Interviewer: A phenylalanine sits in a loop between helices on our target, a helix-turn-helix protein from Taibaiella, or possibly one domain of it. The binder is a nanobody.

The target sequence is: MTIGNRIKAIRMDRNFTQKYIAAALGMSHANYGKFENGKINMSRGRIDLIADLLDVDVAEILAPEQETLQEC

The starting nanobody is: EVQLVESGGGLVEAGGSLRLSCVASGLTFSDYSMAWFRQVPGQEREFVSHISEDGSRIYYADSVKGRFTISRDNAKNAMYLQMNELKPDDTAVYYCAAIRKVPLPGGMNAIQLFWGQGTQVTVSS

Predicted structure:
Amino acid sequence: MTIGNRIKAIRMDRNFTQKYIAAALGMSHANYGKFENGKINMSRGRIDLIADLLDVDVAEILAPEQETLQEC
Amino acid sequence: EVQLVESGGGLVEAGGSLRLSCVASGLTFSDYSMAWFRQVPGQEREFVSHISEDGSRIYYADSVKGRFTISRDNAKNAMYLQMNELKPDDTAVYYCAAIRKVPLPGGMNAIQLFWGQGTQVTVSS
């Protein structure tokens, strides 16, 4: 998953719309949406702020790409 | 009524230092995380730094790490940005922001966000 896709999943799980996250980052809603969809990159400082807003460890967002196989 | 008032901006030569202050009123300051953003005309606001409600979590943009230090004093309802080793590229209007999460009807969450009026920082070469 891309960094943007990981953030999208967490944001939706926390019941935030893109509008509120974009505003808190000083970004347009459109540019934030492009980031979540992997169309543009975002600075590390903004990624750290997103992690703080969503109550997750930034390491979970920045982790190296994981294997495609998952076991229960 | 919520007000955020920035101060400490000005003109400084490259390599110099400035200290920005942001004083808040009309809110319970300790409930808010605080941030600095900056803006050059014609561009989106750029994230600079963020400090959590109790000061325990601090983040910086890569462009300012090691040069800028954010702090807060909840007893004074104030946040500060110490800017050292200033470069011409740091020239911008600097805004403070107060941020907190609030629940909405229907189980959604919002972010409450207040902005200051901004203070000009100009770094000459």
């Amino acid at each position: 998953m891309t960094i943007g896709n990981r953030i999208k999943a967490i944001r939706m799980d926390r019941n935030f719309t893109q509008k509120y996250i974009a505003a808190a980052l000083g970004m347009s809603h459109a540019n934030y949406g492009k980031f979540e969809n992997g169309k543009i990159n975002m600075s590390r400082g903004r990624i750290d702020l997103i992690a703080d807003l969503l109550d997750v460890d930034v390491a979970e967002i920045l982790a190296p790409e994981q294997e495609t196989l998952q076991e229960c | 009524e919520v007000q955020l008032v920035e101060s400490g901006g000005g003109l400084v030569e490259a390599g110099g230092s400035l200290r920005l202050s942001c004083v808040a009123s009309g809110l319970t300051f300790s409930d808010y995380s605080m941030a600095w953003f900056r803006q050059v005309p014609g561009q989106e606001r750029e994230f600079v730094s963020h400090i959590s409600e109790d000061g325990s979590r601090i983040y910086y943009a890569d462009s300012v790490k090691g040069r800028f230090t954010i702090s807060r004093d909840n007893a004074k309802n104030a946040m500060y940005l110490q800017m050292n080793e200033l470069k011409p590229d740091d020239t911008a209007v600097y805004y403070c922001a107060a941020i907190r999460k609030v629940p909405l009807p229907g189980g959604m969450n919002a972010i409450q966000l207040f902005w200051g009026q901004g203070t000009q920082v100009t770094v000459s070469s």

How do they meet?

Designer: All the structures and outcomes here are computed predictions, untested by experiment. That phenylalanine, F16, forms a hydrophobic surface with target residues including Y20, A24 and L53, and the nanobody's CDR3 loop covers it. CDR2 faces the target's D48, L49 and D52, while the framework meets the target around L25 and R46. Numbering is sequential along each chain, with no antibody scheme. Each step puts one mutation into the baseline, the best nanobody so far.

Interviewer: What does N109W do in CDR3?

Designer: It is predicted to weaken binding greatly. The asparagine hydrogen-bonds to the backbone of target R14, pairs its backbone with that of target N15, and rests against target F16. With tryptophan, the nanobody has no reliable placement. The large ring probably cannot reproduce the amide's fit against this loop.

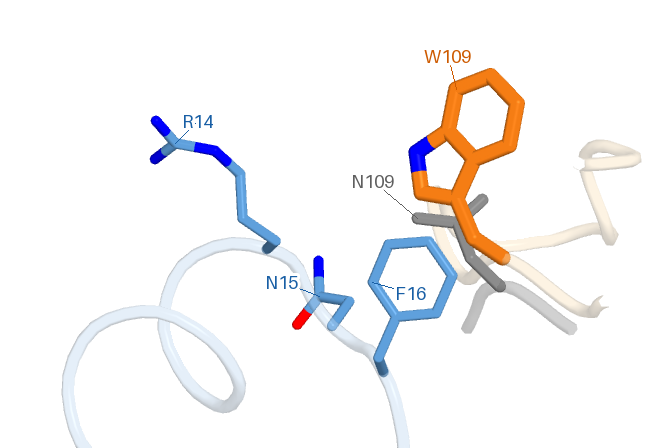
N109W beside target R14, N15 and F16, with the old side chain gray, the new one orange and target residues blue. The close-ups each come from a single predicted structure, whose polar contacts are dashed; the text counts only contacts that most of the models share.

Interviewer: And L113F, further along CDR3?

Designer: That is expected to hurt. The leucine lies against target A23, whereas the phenylalanine variant cannot be positioned with confidence. A rigid ring may suit that helix surface less well.

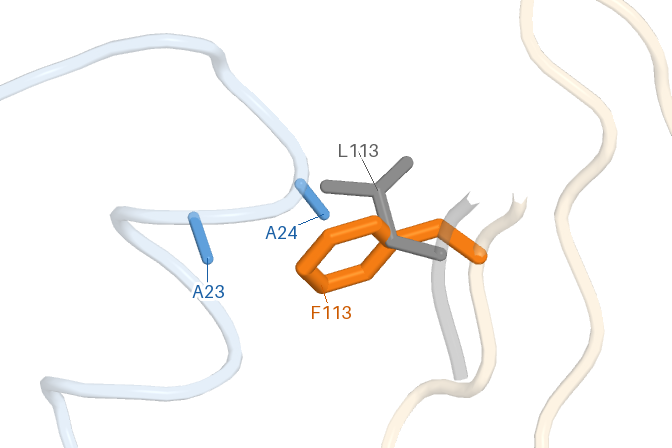
L113F with target A23 and A24.

Interviewer: How does A110P fare in the same loop?

Designer: It is predicted to diminish binding. The alanine sits against target Y20, and with proline the arrangement becomes uncertain. Proline restricts the backbone and removes its amide hydrogen, which might distort this stretch of CDR3.

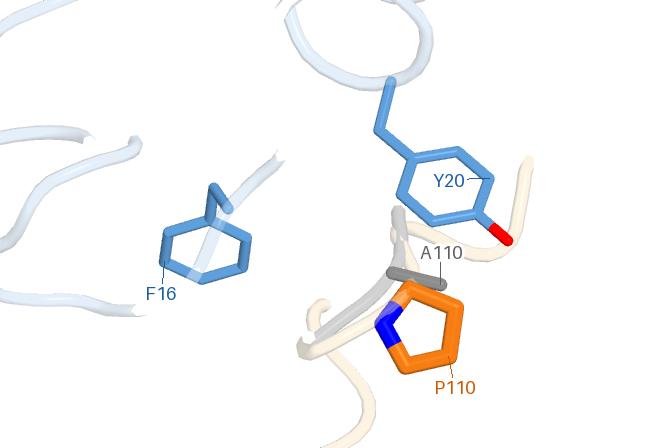
A110P near target F16 and Y20.

Interviewer: What about I58T in CDR2?

Designer: This variant is expected to be a weaker binder. Neither residue makes a consistent contact with the target, so the contacts do not explain the result.

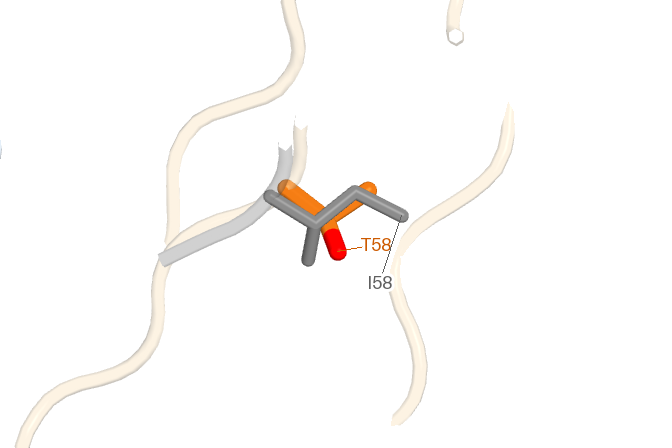
I58T, with no target residue close enough to show.

Interviewer: Back in CDR3, what comes of K101R?

Designer: It is predicted to weaken binding. The lysine lies along target F16 and L53, hydrogen-bonds to the L53 backbone and forms a salt bridge with target D55. Arginine touches the target's F16 and D55 and bonds to its backbone at D52 and L53, but lacks the salt bridge. Binder Y59 also loses its hydrogen bond to target D52, and binder E53 comes near that like charge. Keeping the positive charge is apparently insufficient without lysine's geometry.

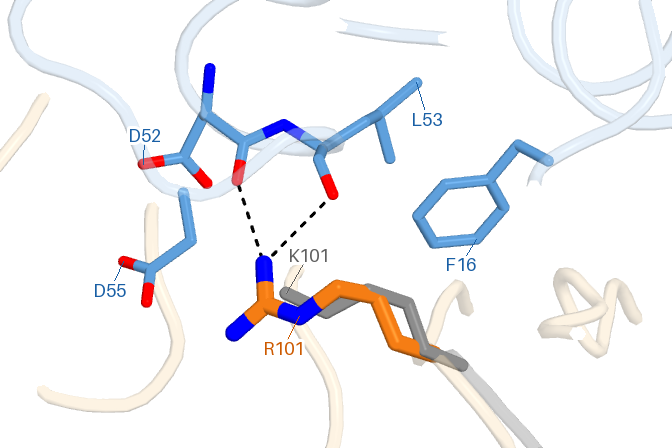
K101R among target F16, D52, L53 and D55.

Interviewer: What happens with A110T?

Designer: It is expected to hurt. In place of alanine's contact with target Y20, there is no dependable picture of the complex. A polar hydroxyl may be unwelcome against that ring, though this is tentative.

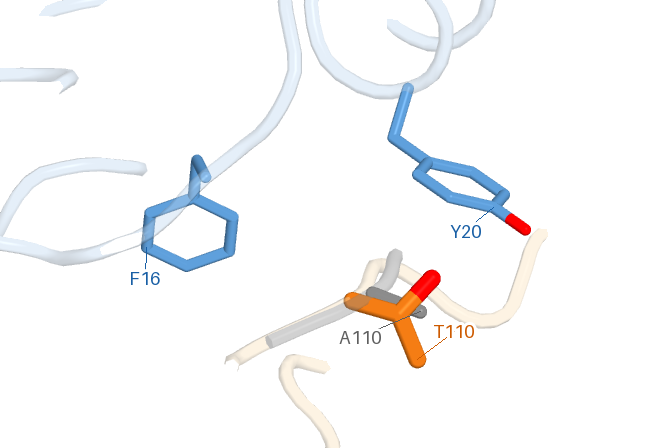
A110T beside target F16 and Y20.

Interviewer: And R57P in CDR2?

Designer: That mutation is predicted to diminish binding. The arginine forms a salt bridge with target D52, which proline cannot supply, and the variant's placement is unclear. Both the lost charge and a constrained backbone could contribute.

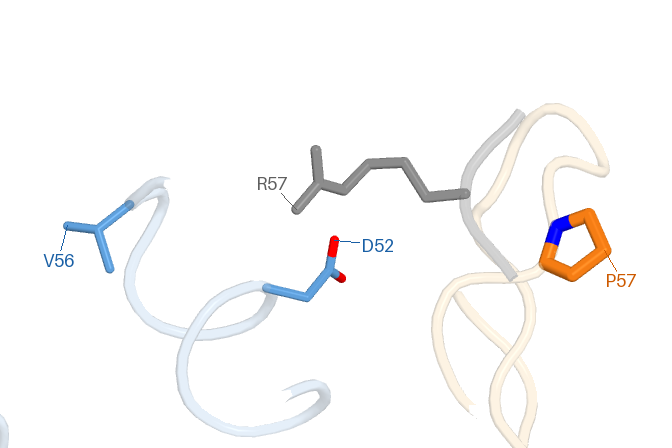
R57P laid onto the earlier design's pose, with target D52 and V56.

Interviewer: Where does G107N in CDR3 leave things?

Designer: Predicted binding is about the same, so the baseline stays. Both residues hydrogen-bond to target N15 through their own backbone, which plausibly explains why the added side chain matters little.

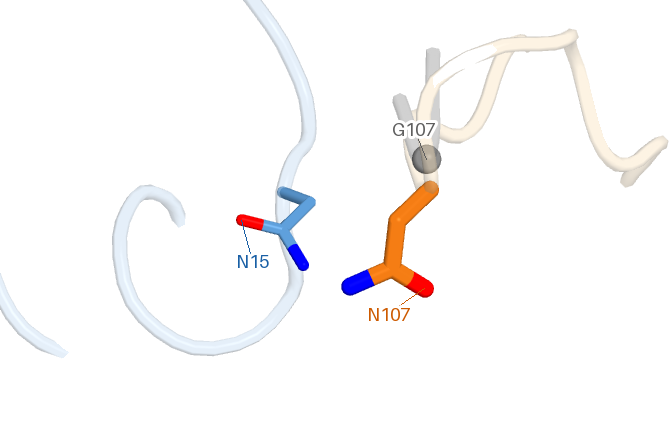
G107N next to target N15.

Interviewer: What does H50E do in CDR2?

Designer: It is expected to hurt badly. The histidine rests on target L49, while the glutamate variant has no trustworthy placement. A negative charge is probably a poor neighbour for that leucine and for the target's acidic D52.

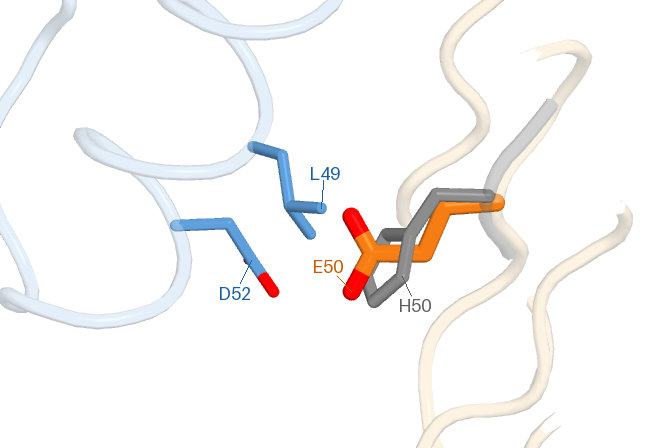
H50E with target L49 and D52.

Interviewer: How about I99M in CDR3?

Designer: It is predicted to strengthen binding greatly, and it joins the baseline. The isoleucine only grazes target A24 and L53. Methionine brushes both and also reaches target L49. Its longer, unbranched chain may fit this hydrophobic patch better, although such light contacts do not fully explain so large a gain.

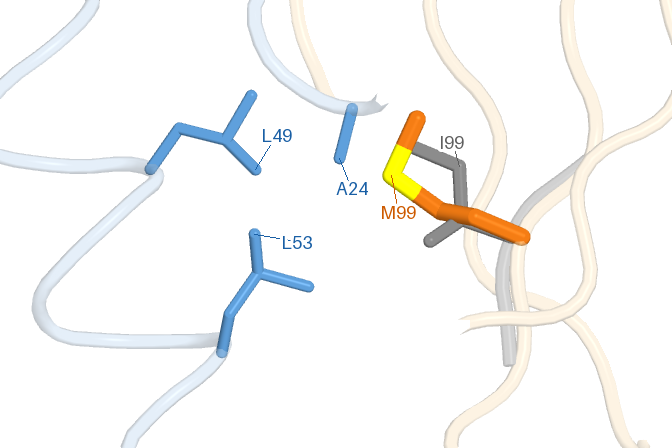
I99M among target A24, L49 and L53.

Interviewer: With M99 carried forward, what does N109Y do?

Designer: The variant is expected to be a much weaker binder. Tyrosine keeps the backbone pairing with target N15 and the contact with target F16, but loses the hydrogen bond to the target's R14 backbone. Binder K101 also stops packing against target L53. This suggests that the amide's bond matters, though bulk could play a part.

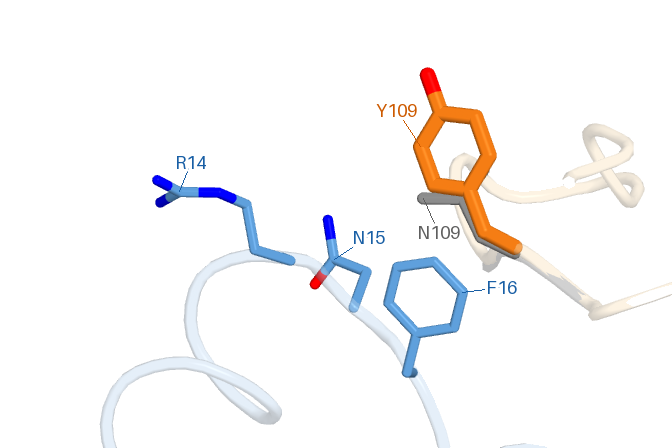
N109Y beside target R14, N15 and F16.

Interviewer: And A110I?

Designer: It is expected to make little difference, and alanine stays. Isoleucine keeps the contact with target Y20, while binder M108 loses its contact with target N15. Size alone therefore seems unlikely to explain the proline and threonine results, although those steps use the earlier baseline.

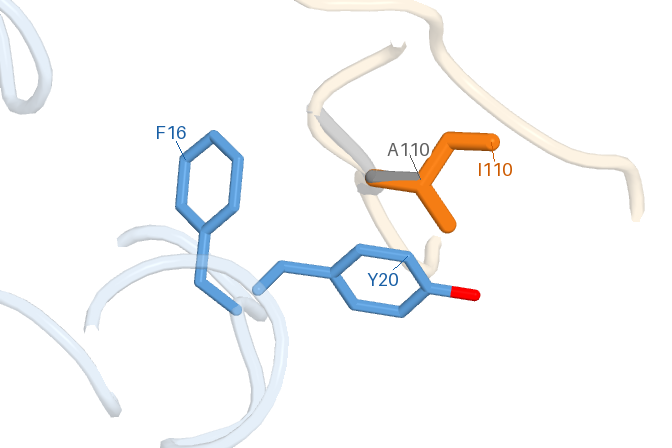
A110I near target F16 and Y20.

Interviewer: One position along, what about I111M?

Designer: That is predicted to diminish binding sharply. The isoleucine nestles among target F16, Y20, I21, A24 and L53, and with methionine no convincing arrangement emerges. Both residues are hydrophobic, so the compact, branched shape is probably what suits this pocket. The same substitution has opposite predicted effects at binder positions 99 and 111.

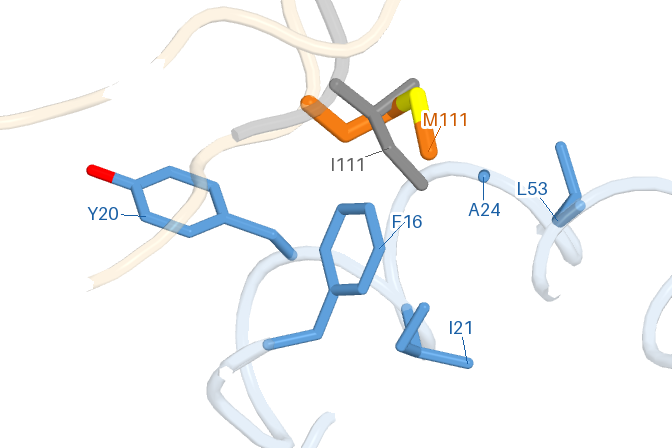
I111M among target F16, Y20, I21, A24 and L53.

Interviewer: How does N109Q compare with the baseline?

Designer: It is predicted to leave binding essentially unchanged, and it is not carried forward. Glutamine preserves the bonds to the target backbone at R14 and N15, along with the contact with target F16. A slightly longer side chain seems acceptable when it still ends in an amide.

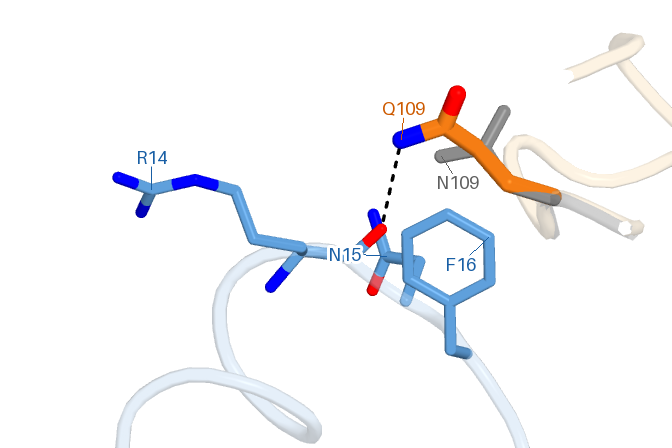
N109Q with target R14, N15 and F16.

Interviewer: Over in CDR2, what comes of Y59H?

Designer: It is predicted to boost binding, so the baseline now carries H59 as well as M99. The tyrosine lies against target D48 and D52 and hydrogen-bonds to D52. Histidine keeps that bond and the D48 contact, but no longer packs against D52. A smaller polar ring may sit more comfortably by these acids, though no new contact accounts for the gain.

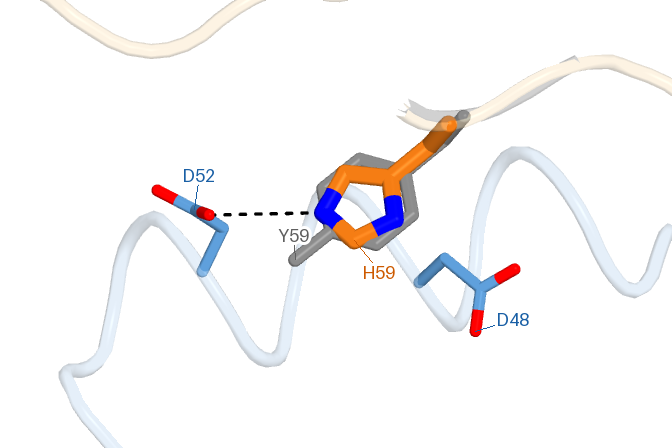
Y59H beside target D48 and D52.

Interviewer: And H59G at that same position?

Designer: It is expected to hurt. Glycine loses histidine's hydrogen bond to target D52 and hardly reaches target D48. Binder S33 gains a bond to D52 and binder H50 meets D48, but binder E53 approaches the like-charged D52. Further away, binder E44 loses contact with target M27, and binder K101 loses its hydrogen bond to target L53 and its salt bridge to target D55. A ring at position 59 may help keep the wider interface aligned.

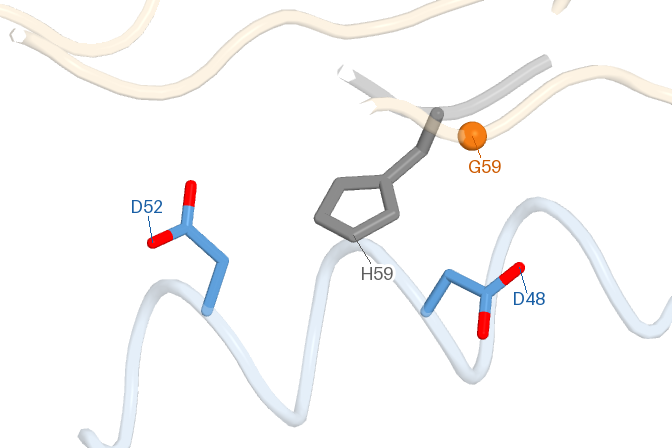
H59G near target D48 and D52.

Interviewer: What does N109L do?

Designer: It is predicted to weaken binding severely. Leucine retains the backbone pairing with target N15 and the contact with target F16, but cannot hydrogen-bond to the target's R14 backbone. Since leucine is close to asparagine in size, that missing bond is the likeliest cause. This reading also fits the tryptophan, tyrosine and glutamine results.

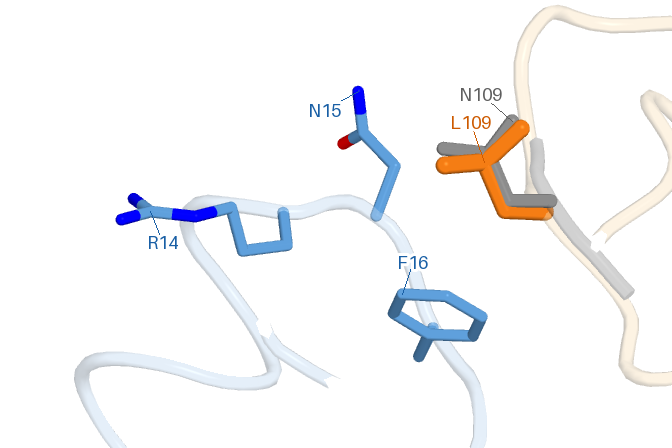
N109L beside target R14, N15 and F16.

Interviewer: How does R57H fare in CDR2?

Designer: This variant is expected to be a weaker binder. In the current baseline, arginine both lies against target D52 and forms a salt bridge with it. Histidine only skims that residue, and binder H50 loses its own contact with it. As with proline, the absence of a long, positive side chain is a plausible reason.

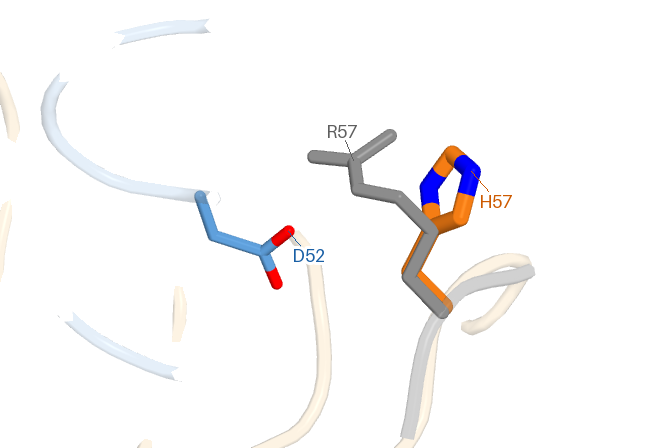
R57H next to target D52.

Interviewer: And K101Q in CDR3?

Designer: It is predicted to diminish binding. Glutamine keeps the contact with target F16 and the bond to the target's L53 backbone, but stops packing against L53, and a neutral hydrogen bond replaces the salt bridge with target D55. Arginine also gives up that packing and salt bridge, so lysine's advantage may lie in providing both.

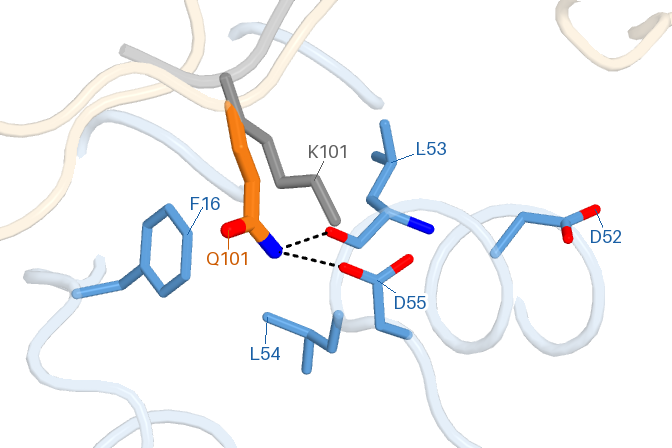
K101Q among target F16, D52, L53, L54 and D55.

Interviewer: Which design comes out best overall?

Designer: The one carrying I99M and Y59H. It is expected to be a much stronger binder than the start, and its interface is modelled with moderate confidence. In that complex, binder M99 rests against target A24 and L49.

Its sequence is: EVQLVESGGGLVEAGGSLRLSCVASGLTFSDYSMAWFRQVPGQEREFVSHISEDGSRIHYADSVKGRFTISRDNAKNAMYLQMNELKPDDTAVYYCAAMRKVPLPGGMNAIQLFWGQGTQVTVSS

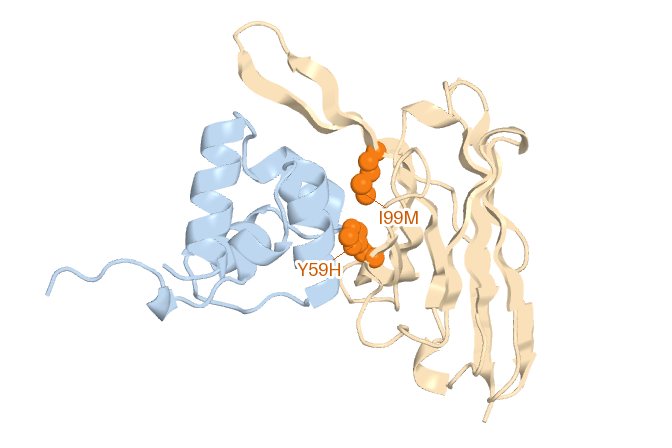
The whole final complex, with the target pale blue, the binder pale orange and the side chains changed by I99M and Y59H as orange spheres.

Interviewer: So what does this target want from a binder?

Designer: The predictions favor hydrophobic side chains of particular shapes in CDR3: branched I111 in the pocket by target F16 and Y20, flexible M99 toward target A24 and L49, and L113 on target A23. Around them, they favor an amide at binder position 109 to bond with the target's R14 backbone, and lysine at 101 to lie along target L53 and pair with target D55. In CDR2, the target's acidic D48 and D52 are best met by binder R57 and H59, with binder H50 against target L49. Framework residues F37, E44, R45 and F47 also touch the target, but no step tests them.

There seems to be some freedom at binder position 107, which accepts asparagine, and at 110, which accepts isoleucine. The predictions argue against aromatic or purely hydrophobic residues at 109, methionine at 111, glutamate at 50, proline or threonine at 110, phenylalanine at 113, threonine at 58 and glycine at 59, and against giving up the salt bridges to target D52 and D55.